Student: The target is the Death on curing protein from Clostridiaceae: MKMISLEVLMYIHNQTISKHGGKEGVNNMSLIESALETPFLTFAGEDLNKTIEDKISALTYSLINNHGFRDGNKRVGTIVMGVLCKMNKINLKFSQAELIEFGLNVANGSFSKDDIKQWILSHSI

The starting nanobody, numbered sequentially along its chain: QLQLVESGGGLVQAGGSMRLSCAASRNIRYLYVGWHRQAPGKQRELVAKIIIKAGSYADSVKGRFTISRDNTKNTVYLQMNSLKVEDTAVYYCAAGRGSDDWDYWGQGTQVTVSS

Backbone model:
């Protein structure tokens, strides 16, 4: 799986705050680093997140819900989801409204990691 | 081809409740599914839609109508409570890959709310 670096993630966050407003900075760097590690966690020598879609879903969930940044966690998580799908040859089609609704459902607890995976599959072309 | 069949319509008194069903001929797990309605002399309007388990509603039905799905039965439901005469319409089930892309339509079921 092709993955973004912490440096690229921080760039995406800076761009998000620059374009949409909000407070710059990090609440807890360890939560951001933990989110980047989550896709690759193993148990008993096996991946907890088996497919590329599973890995992207785990990262998206963690970025939105771990609250590692002061602001923009929802937007960062949804942008990173789109970037990783594209990097891994998963072609998504969605409207701005559909993406906003998605981010809200993840942030408010309506969508689990499995629901994020289903959303990716529902919007893949 | 995906076929959609609505059922559960009929006559109901104002203030009553009714549940519509939309049965699909195959798996609709990854599709947007919407209930639309058309009253006599009016344009067809989206009433409720669902993706995965997240539903959304037109303002005129919020708090009264609930959309849900059972993927094991390939079926989507519209629970309609506190029905009003203004809810009288033919109700259509539709499905598609986007929230505004309704590629598949049922034939409709009549709902009549009497005072």
């Amino acid at each position: 799986m092709k993955m973004i670096s912490l440096e690229v993630l921080m760039y995406i966050h800076n761009q998000t705050i620059s374009k949409h407003g909000g407070k710059e900075g990090v609440n807890n760097m360890s939560l951001i680093e933990s989110a980047l590690e989550t896709p690759f966690l193993t148990f008993a020598g096996e991946d907890l997140n088996k497919t590329i879609e599973d890995k992207i879903s785990a990262l998206t969930y963690s970025l939105i819900n771990n609250h590692g940044f002061r602001d923009g966690n929802k937007r960062v998580g949804t942008i990173v989801m789109g970037v990783l799908c594209k990097m891994n040859k998963i072609n998504l089609k969605f409207s701005q409204a559909e993406l906003i609704e998605f981010g809200l459902n993840v942030a408010n607890g309506s969508f689990s990691k499995d629901d994020i995976k289903q959303w990716i599959l529902s919007h893949s072309i | 081809q995906l076929q959609l069949v609505e059922s559960g319509g009929g006559l109901v008194q104002a203030g009553g409740s009714m549940r519509l069903s939309c049965a699909a001929s195959r798996n609709i797990r990854y599709l947007y599914v919407g209930w639309h309605r058309q009253a006599p002399g009016k344009q067809r309007e989206l009433v409720a839609k669902i993706i995965i388990k997240a539903g959304s509603y037109a303002d005129s039905v919020k708090g009264r109508f609930t959309i849900s799905r059972d993927n094991t039965k390939n079926t989507v439901y519209l629970q309609m409570n506190s029905l009003k005469v203004e809810d009288t319409a033919v109700y259509y089930c539709a499905a598609g890959r986007g929230s505004d892309d309704w590629d598949y339509w049922g034939q409709g079921t009549q709902v009549t709310v009497s005072s």

Tutor: All structures and outcomes here come from comparing computed predictions, and none is measured.

Student: What does Arg29→Gln/Tyr32→Thr do in the binder's CDR1?

Tutor: This variant is predicted to bind more weakly than the start, which remains the running best. Originally Arg29 rests against the target's Gln118, while Tyr32 lies against target Glu98 and His123 and hydrogen-bonds to the latter. With both replaced, the model cannot place the binder reliably. Threonine may be too short to stand in for the ring, but this pair cannot separate the two effects.

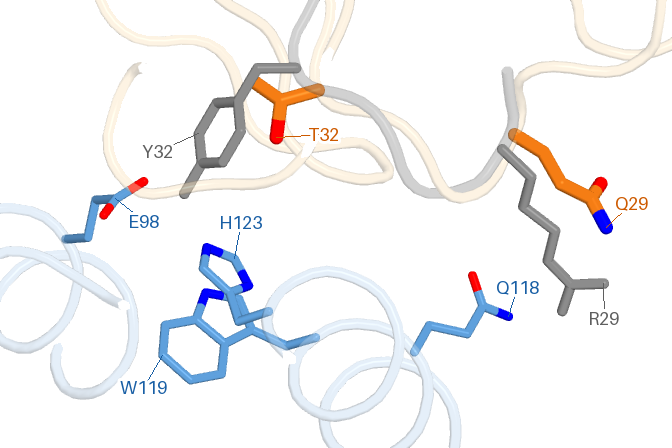
Arg29→Gln/Tyr32→Thr, with old side chains gray, new ones orange, and target Glu98, Gln118, Trp119 and His123 blue. Here and below, any dashes link polar atoms that lie close in one sampled model; the text counts only contacts that most of the models share.

Student: And Asp100→Glu in CDR3?

Tutor: The modelled interaction gets stronger, and Glu100 is carried forward. Aspartate has no consistent contact, whereas glutamate just reaches the target's Glu98. It keeps the charge and adds one carbon of length, though grazing another acid hardly explains the gain.

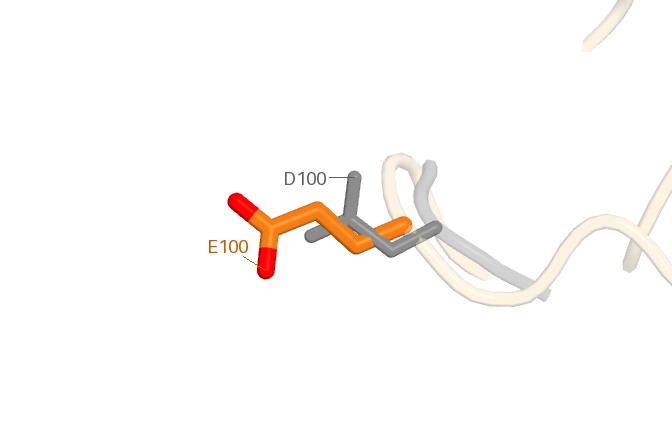
Asp100→Glu, with no target residue near enough to draw.

Student: What about adding Gly98→Ser/Asp103→Ala in the same loop?

Tutor: The pair is computed to be favorable and joins the running best. The binder's Gly98 only brushes the target's Glu98, but serine hydrogen-bonds to it. Position 103 has no lasting contact either way. Nearby, binder Glu100 gains a hydrogen bond to target Ser95, while binder Ser99 stops packing against Glu98. The new bonds plausibly help, though removing the charge at 103 could also matter.

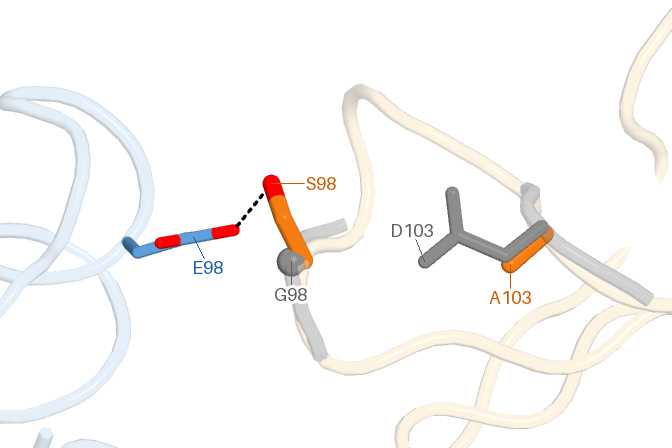
Gly98→Ser/Asp103→Ala, shown with target Glu98.

Student: How does Ser99→Lys fare?

Tutor: It is far less likely to bind, by the model, so serine stays. Ser99 holds the target's Glu98 through both backbone and side-chain hydrogen bonds, and with lysine no dependable complex emerges. A positive charge looks suited to an acidic neighbor, but a long cationic chain may disturb this part of CDR3.

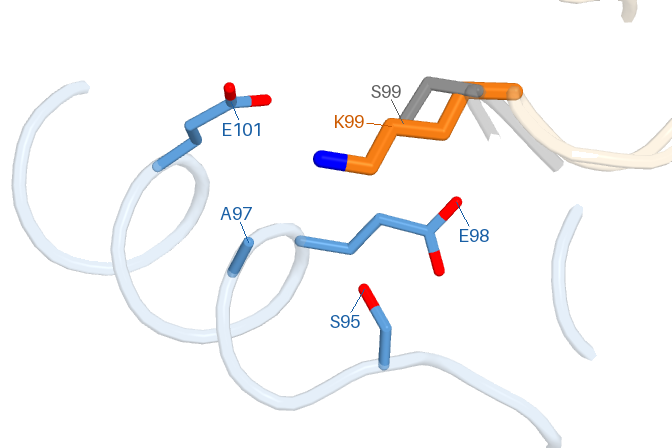
Ser99→Lys beside target Ser95, Ala97, Glu98 and Glu101.

Student: What happens with Glu100→Met?

Tutor: Predicted binding is much weaker, and Glu100 is retained. Methionine lacks the carboxylate that hydrogen-bonds to the target's Ser95, and the binder's placement becomes uncertain. Since aspartate is tolerated without that bond, an acidic or polar character may matter here in its own right.

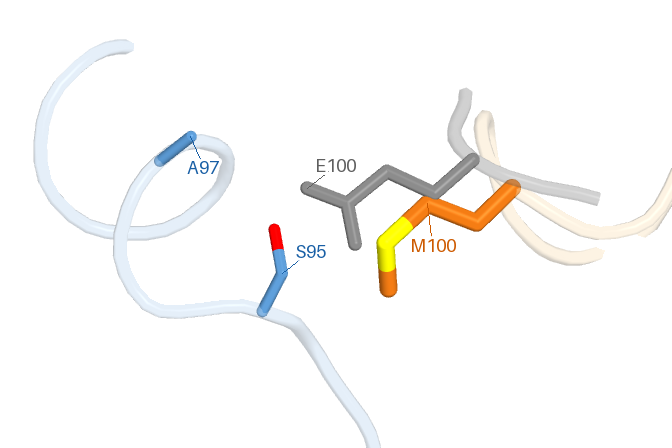
Glu100→Met near target Ser95 and Ala97.

Student: And Ser99→Arg?

Tutor: That is computed to be highly unfavorable and is dropped. Where serine makes its hydrogen bonds to target Glu98, arginine leaves the model without a trustworthy arrangement. The resemblance to lysine suggests that long, positive side chains suit this position poorly.

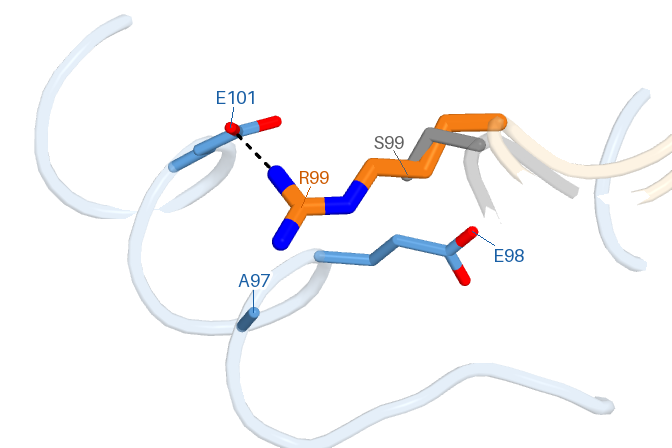
Ser99→Arg with target Ala97, Glu98 and Glu101.

Student: Back in CDR1, what does Tyr30→Leu do?

Tutor: This variant is predicted to bind more tightly and becomes the running best. Tyrosine lies against the target's helical Gln118, Leu121 and Ser122. Leucine gives up Leu121 but keeps the others, including the backbone hydrogen bond to Ser122. It may fit the helix more comfortably, though the contacts alone do not show why it is preferred.

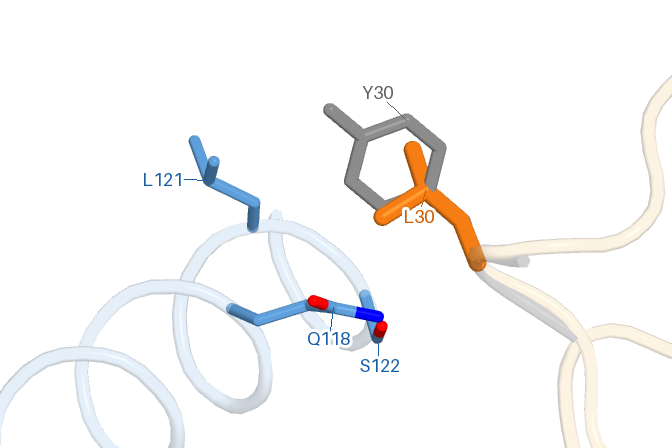
Tyr30→Leu against target Gln118, Leu121 and Ser122.

Student: What about Arg29→Gln by itself?

Tutor: The modelled interaction is essentially unchanged, and Arg29 stays. In the running best, arginine hydrogen-bonds to target Gln118 through backbone and side chain, while glutamine only skims it. Those bonds therefore seem dispensable. This also points to Tyr32→Thr as the likelier cause of the first variant's loss, although the surrounding sequence now differs.

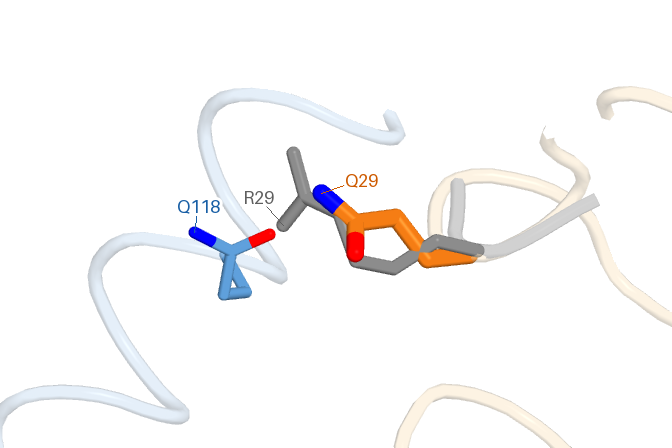
Arg29→Gln next to target Gln118.

Student: How does Tyr32→His/Arg97→Lys compare?

Tutor: It is less likely to bind, by the model, and neither substitution is kept. His32 preserves the hydrogen bond to target His123 and the contact with Glu98, but no longer packs against His123. In CDR3, Arg97 hydrogen-bonds to the target backbone at Leu121, Ser122 and Ser124, whereas lysine makes only glancing contacts there. Binder Leu30 picks up target Leu121. Arginine's branched tip can bridge several backbone oxygens, which may matter, but either substitution could be responsible.

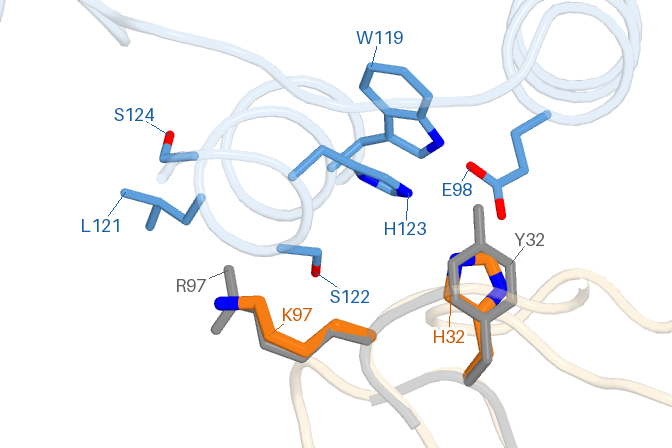
Tyr32→His/Arg97→Lys among target Glu98, Leu121, Ser122, His123 and Ser124.

Student: In CDR2, what comes of Lys49→Tyr/Ile52→Asn?

Tutor: The pair is predicted to bind far more weakly and is set aside. Lys49 forms a salt bridge with target Glu101, and Ile52 nestles among target Phe111, Asp115, Gln118 and Trp119. The variant has no reliable docking geometry. It removes a charge pair and puts a polar amide against aromatic rings, and either could be costly.

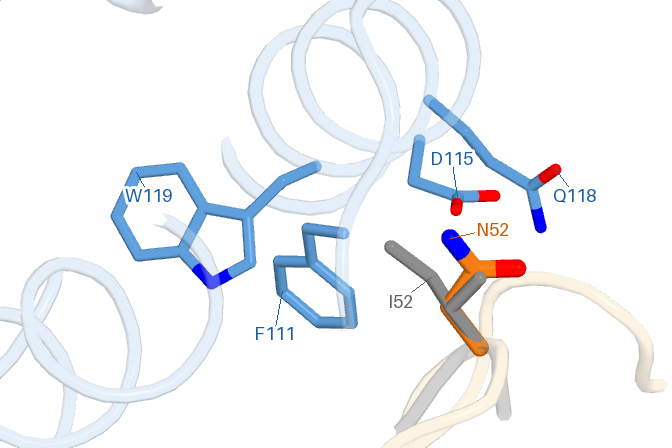
Ile52→Asn, with the variant laid onto the earlier design's pose, beside target Phe111, Asp115, Gln118 and Trp119.

Student: And Arg29→Ile/Ile51→Tyr?

Tutor: The modelled interaction gets much weaker, so the running best stands. Beforehand, Arg29 hydrogen-bonds to target Gln118, and Ile51 in CDR2 lightly touches target Phe111, Trp119 and Ser122. Afterward the model cannot settle on a complex. Since position 29 tolerates glutamine, crowding by Tyr51 is a reasonable suspect, though it is not isolated.

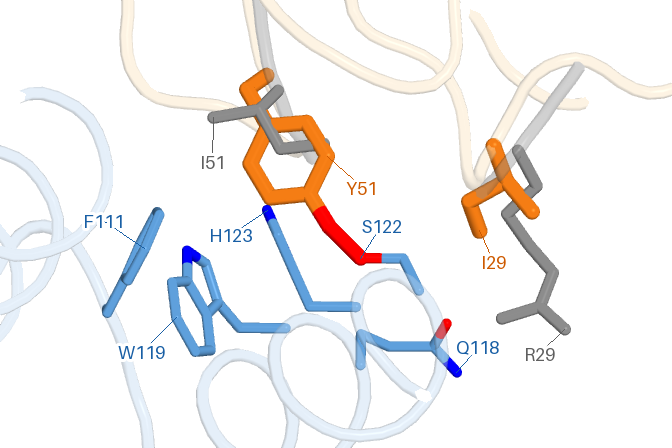
Arg29→Ile/Ile51→Tyr with target Phe111, Gln118, Trp119, Ser122 and His123.

Student: What does Ser98→Phe do in CDR3?

Tutor: It is computed to be strongly unfavorable, and serine remains. The ring finds contacts with target Lys93 and His123 but forfeits the hydrogen bond to target Glu98, against which binder Ser99 now packs. Binder Glu100 also loses its bond to target Ser95, and binder Arg29 its backbone bond to target Gln118. The bulk probably shifts the loop at the expense of its polar contacts.

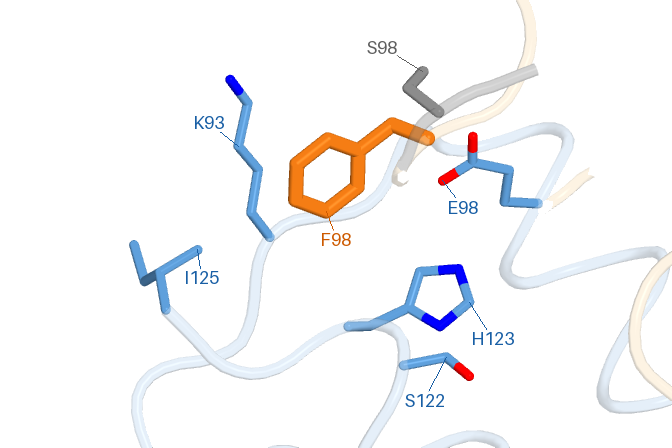
Ser98→Phe amid target Lys93, Glu98, Ser122, His123 and Ile125.

Student: How about Leu30→Ile/Tyr32→His?

Tutor: Weaker binding is predicted, so both are left behind. Ile30 still touches target Ser122 but loses the backbone hydrogen bond to it and the packing against Gln118. His32 again keeps its hydrogen bond to target His123 without packing against it, and binder Arg29 loses its backbone bond to Gln118. Both variants carrying His32 fall back, which suggests a preference for tyrosine, although isoleucine's branching near the backbone could also unsettle CDR1.

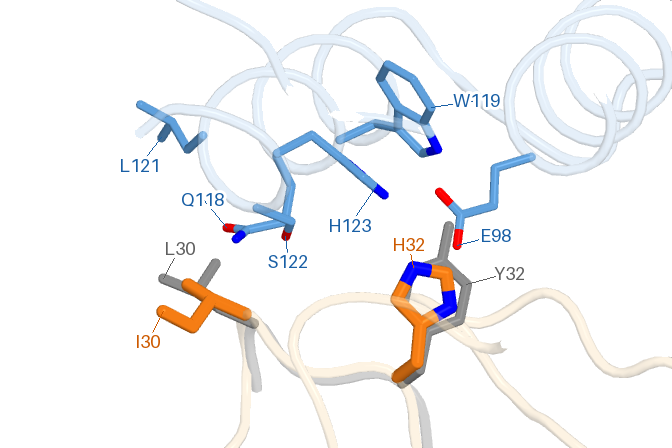
Leu30→Ile/Tyr32→His facing target Glu98, Gln118, Ser122 and His123.

Student: What is the result of Ala54→Leu/Ser99→Arg?

Tutor: By the model, this variant is much less likely to bind, and it is discarded. Ala54 in CDR2 sits against target Phe111 and Ser99 bonds to target Glu98, but their replacements yield no credible placement. Arg99 is already damaging alone, so this says little about leucine at 54.

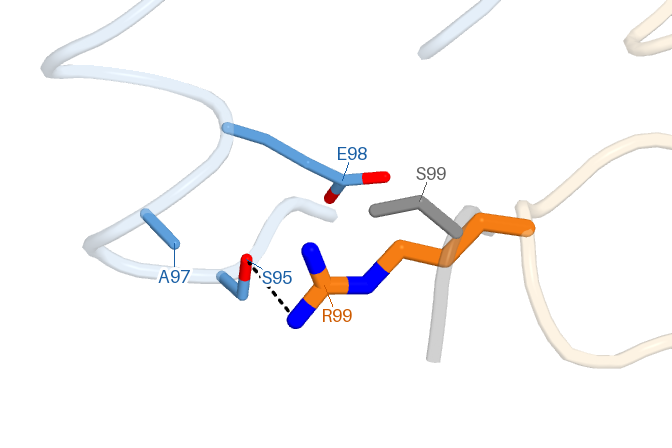
The Ser99→Arg substitution of this pair, near target Ser95, Ala97 and Glu98.

Student: And Ile52→Ser/Lys53→Asn?

Tutor: The modelled interaction weakens sharply, leaving the running best as it is. Serine offers little of the nonpolar surface that Ile52 presents to target Phe111 and Trp119, and neutral asparagine cannot reproduce Lys53's salt bridge with target Asp115. The binder's position is again unresolved. Both polar replacements of Ile52 accompany large losses, but each also comes with the removal of a salt bridge.

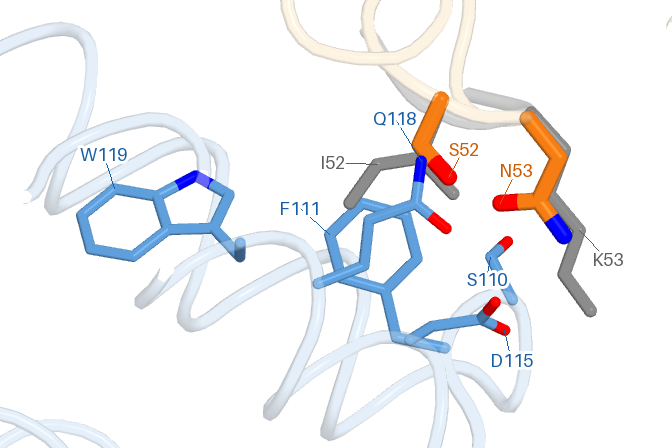
Ile52→Ser/Lys53→Asn, overlaid on the earlier design's pose, with target Ser110, Phe111, Asp115, Gln118 and Trp119.

Student: What about Arg29→Tyr/Lys49→Arg?

Tutor: The pair is computed to be unfavorable and is not kept. Tyr29 rests against target Gln118 without arginine's hydrogen bonds, while Arg49 maintains the salt bridge to target Glu101. Binder Leu30 and Ser99 gain packing, but binder Ser98 and Glu100 lose their hydrogen bonds to target Glu98 and Ser95. Those CDR3 losses may explain the result, whichever substitution causes them.

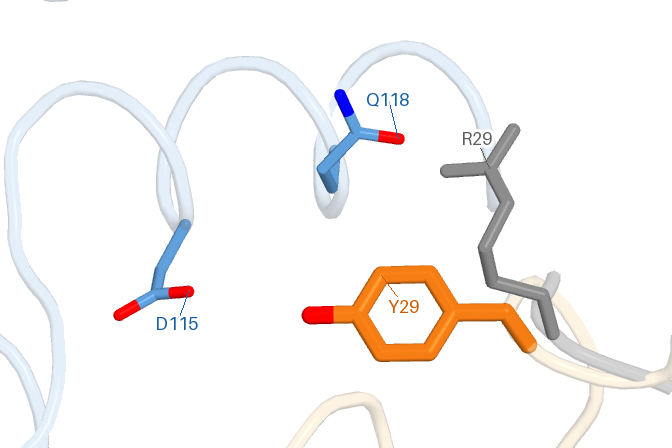
Arg29→Tyr near target Asp115 and Gln118.

Student: What does Ser99→Arg do alone, now that Leu30 is present?

Tutor: This variant is predicted to bind far more weakly and is not adopted. Here the model does place the binder. Arginine keeps the backbone hydrogen bond to target Glu98, lies along target Ala97, Glu98 and Glu101, and forms a salt bridge with Glu101. However, serine's side-chain bond disappears, as do binder Glu100's bond to target Ser95 and binder Arg29's backbone bond to target Gln118. Accommodating arginine seems to cost more than its salt bridge returns.

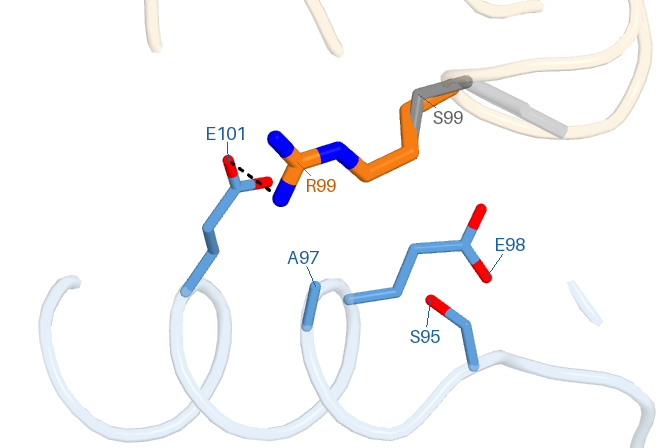
Ser99→Arg alongside target Ser95, Ala97, Glu98 and Glu101.

Student: How does Leu30→Phe/Ser99→Phe fare?

Tutor: Predicted binding is about the same, so the running best holds. Phe30 keeps leucine's contacts and adds target Leu121. Phe99 trades serine's side-chain bond for packing against target Ala97 and Glu98, retaining the backbone bond, while binder Arg29 loses its backbone bond to target Gln118. The effects may offset each other, but bulk alone seems not to be the problem at 99.

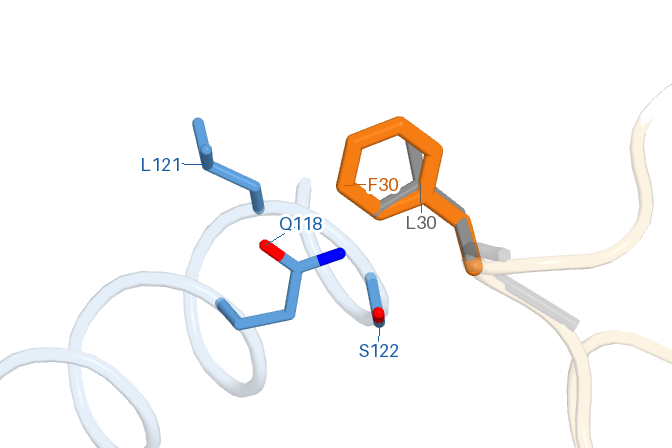
Leu30→Phe against target Gln118, Leu121 and Ser122.

Student: Which design is best overall?

Tutor: The one carrying Tyr30→Leu/Gly98→Ser/Asp100→Glu/Asp103→Ala, which has a confidently modelled interface and is predicted to bind far more tightly than the start: QLQLVESGGGLVQAGGSMRLSCAASRNIRLLYVGWHRQAPGKQRELVAKIIIKAGSYADSVKGRFTISRDNTKNTVYLQMNSLKVEDTAVYYCAAGRSSEDWAYWGQGTQVTVSS

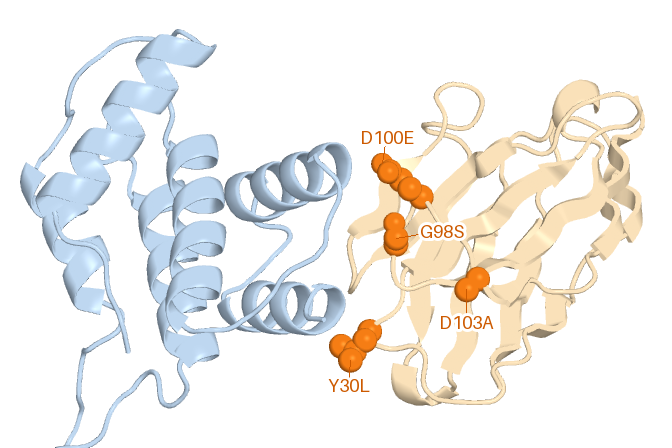
The final complex, with the target pale blue, the binder pale orange and side chains differing from the start as orange spheres.

Student: What does this target want from a binder?

Tutor: In CDR2, the predictions favor nonpolar Ile52 against target Phe111 and Trp119, with binder Lys49 and Lys53 paired to target Glu101 and Asp115. In CDR1 they favor Leu30 on the helix and Tyr32 against target His123, while position 29 tolerates glutamine. In CDR3 they favor Arg97 bonding to the target backbone, small polar serines at 98 and 99 facing target Glu98, and Glu100 reaching target Ser95. The clearest things to avoid are lysine or arginine at 99, phenylalanine at 98 and methionine at 100. Polar residues at 52, tyrosine at 51 and smaller residues at 32 also look unfavorable, though that evidence comes only from paired substitutions.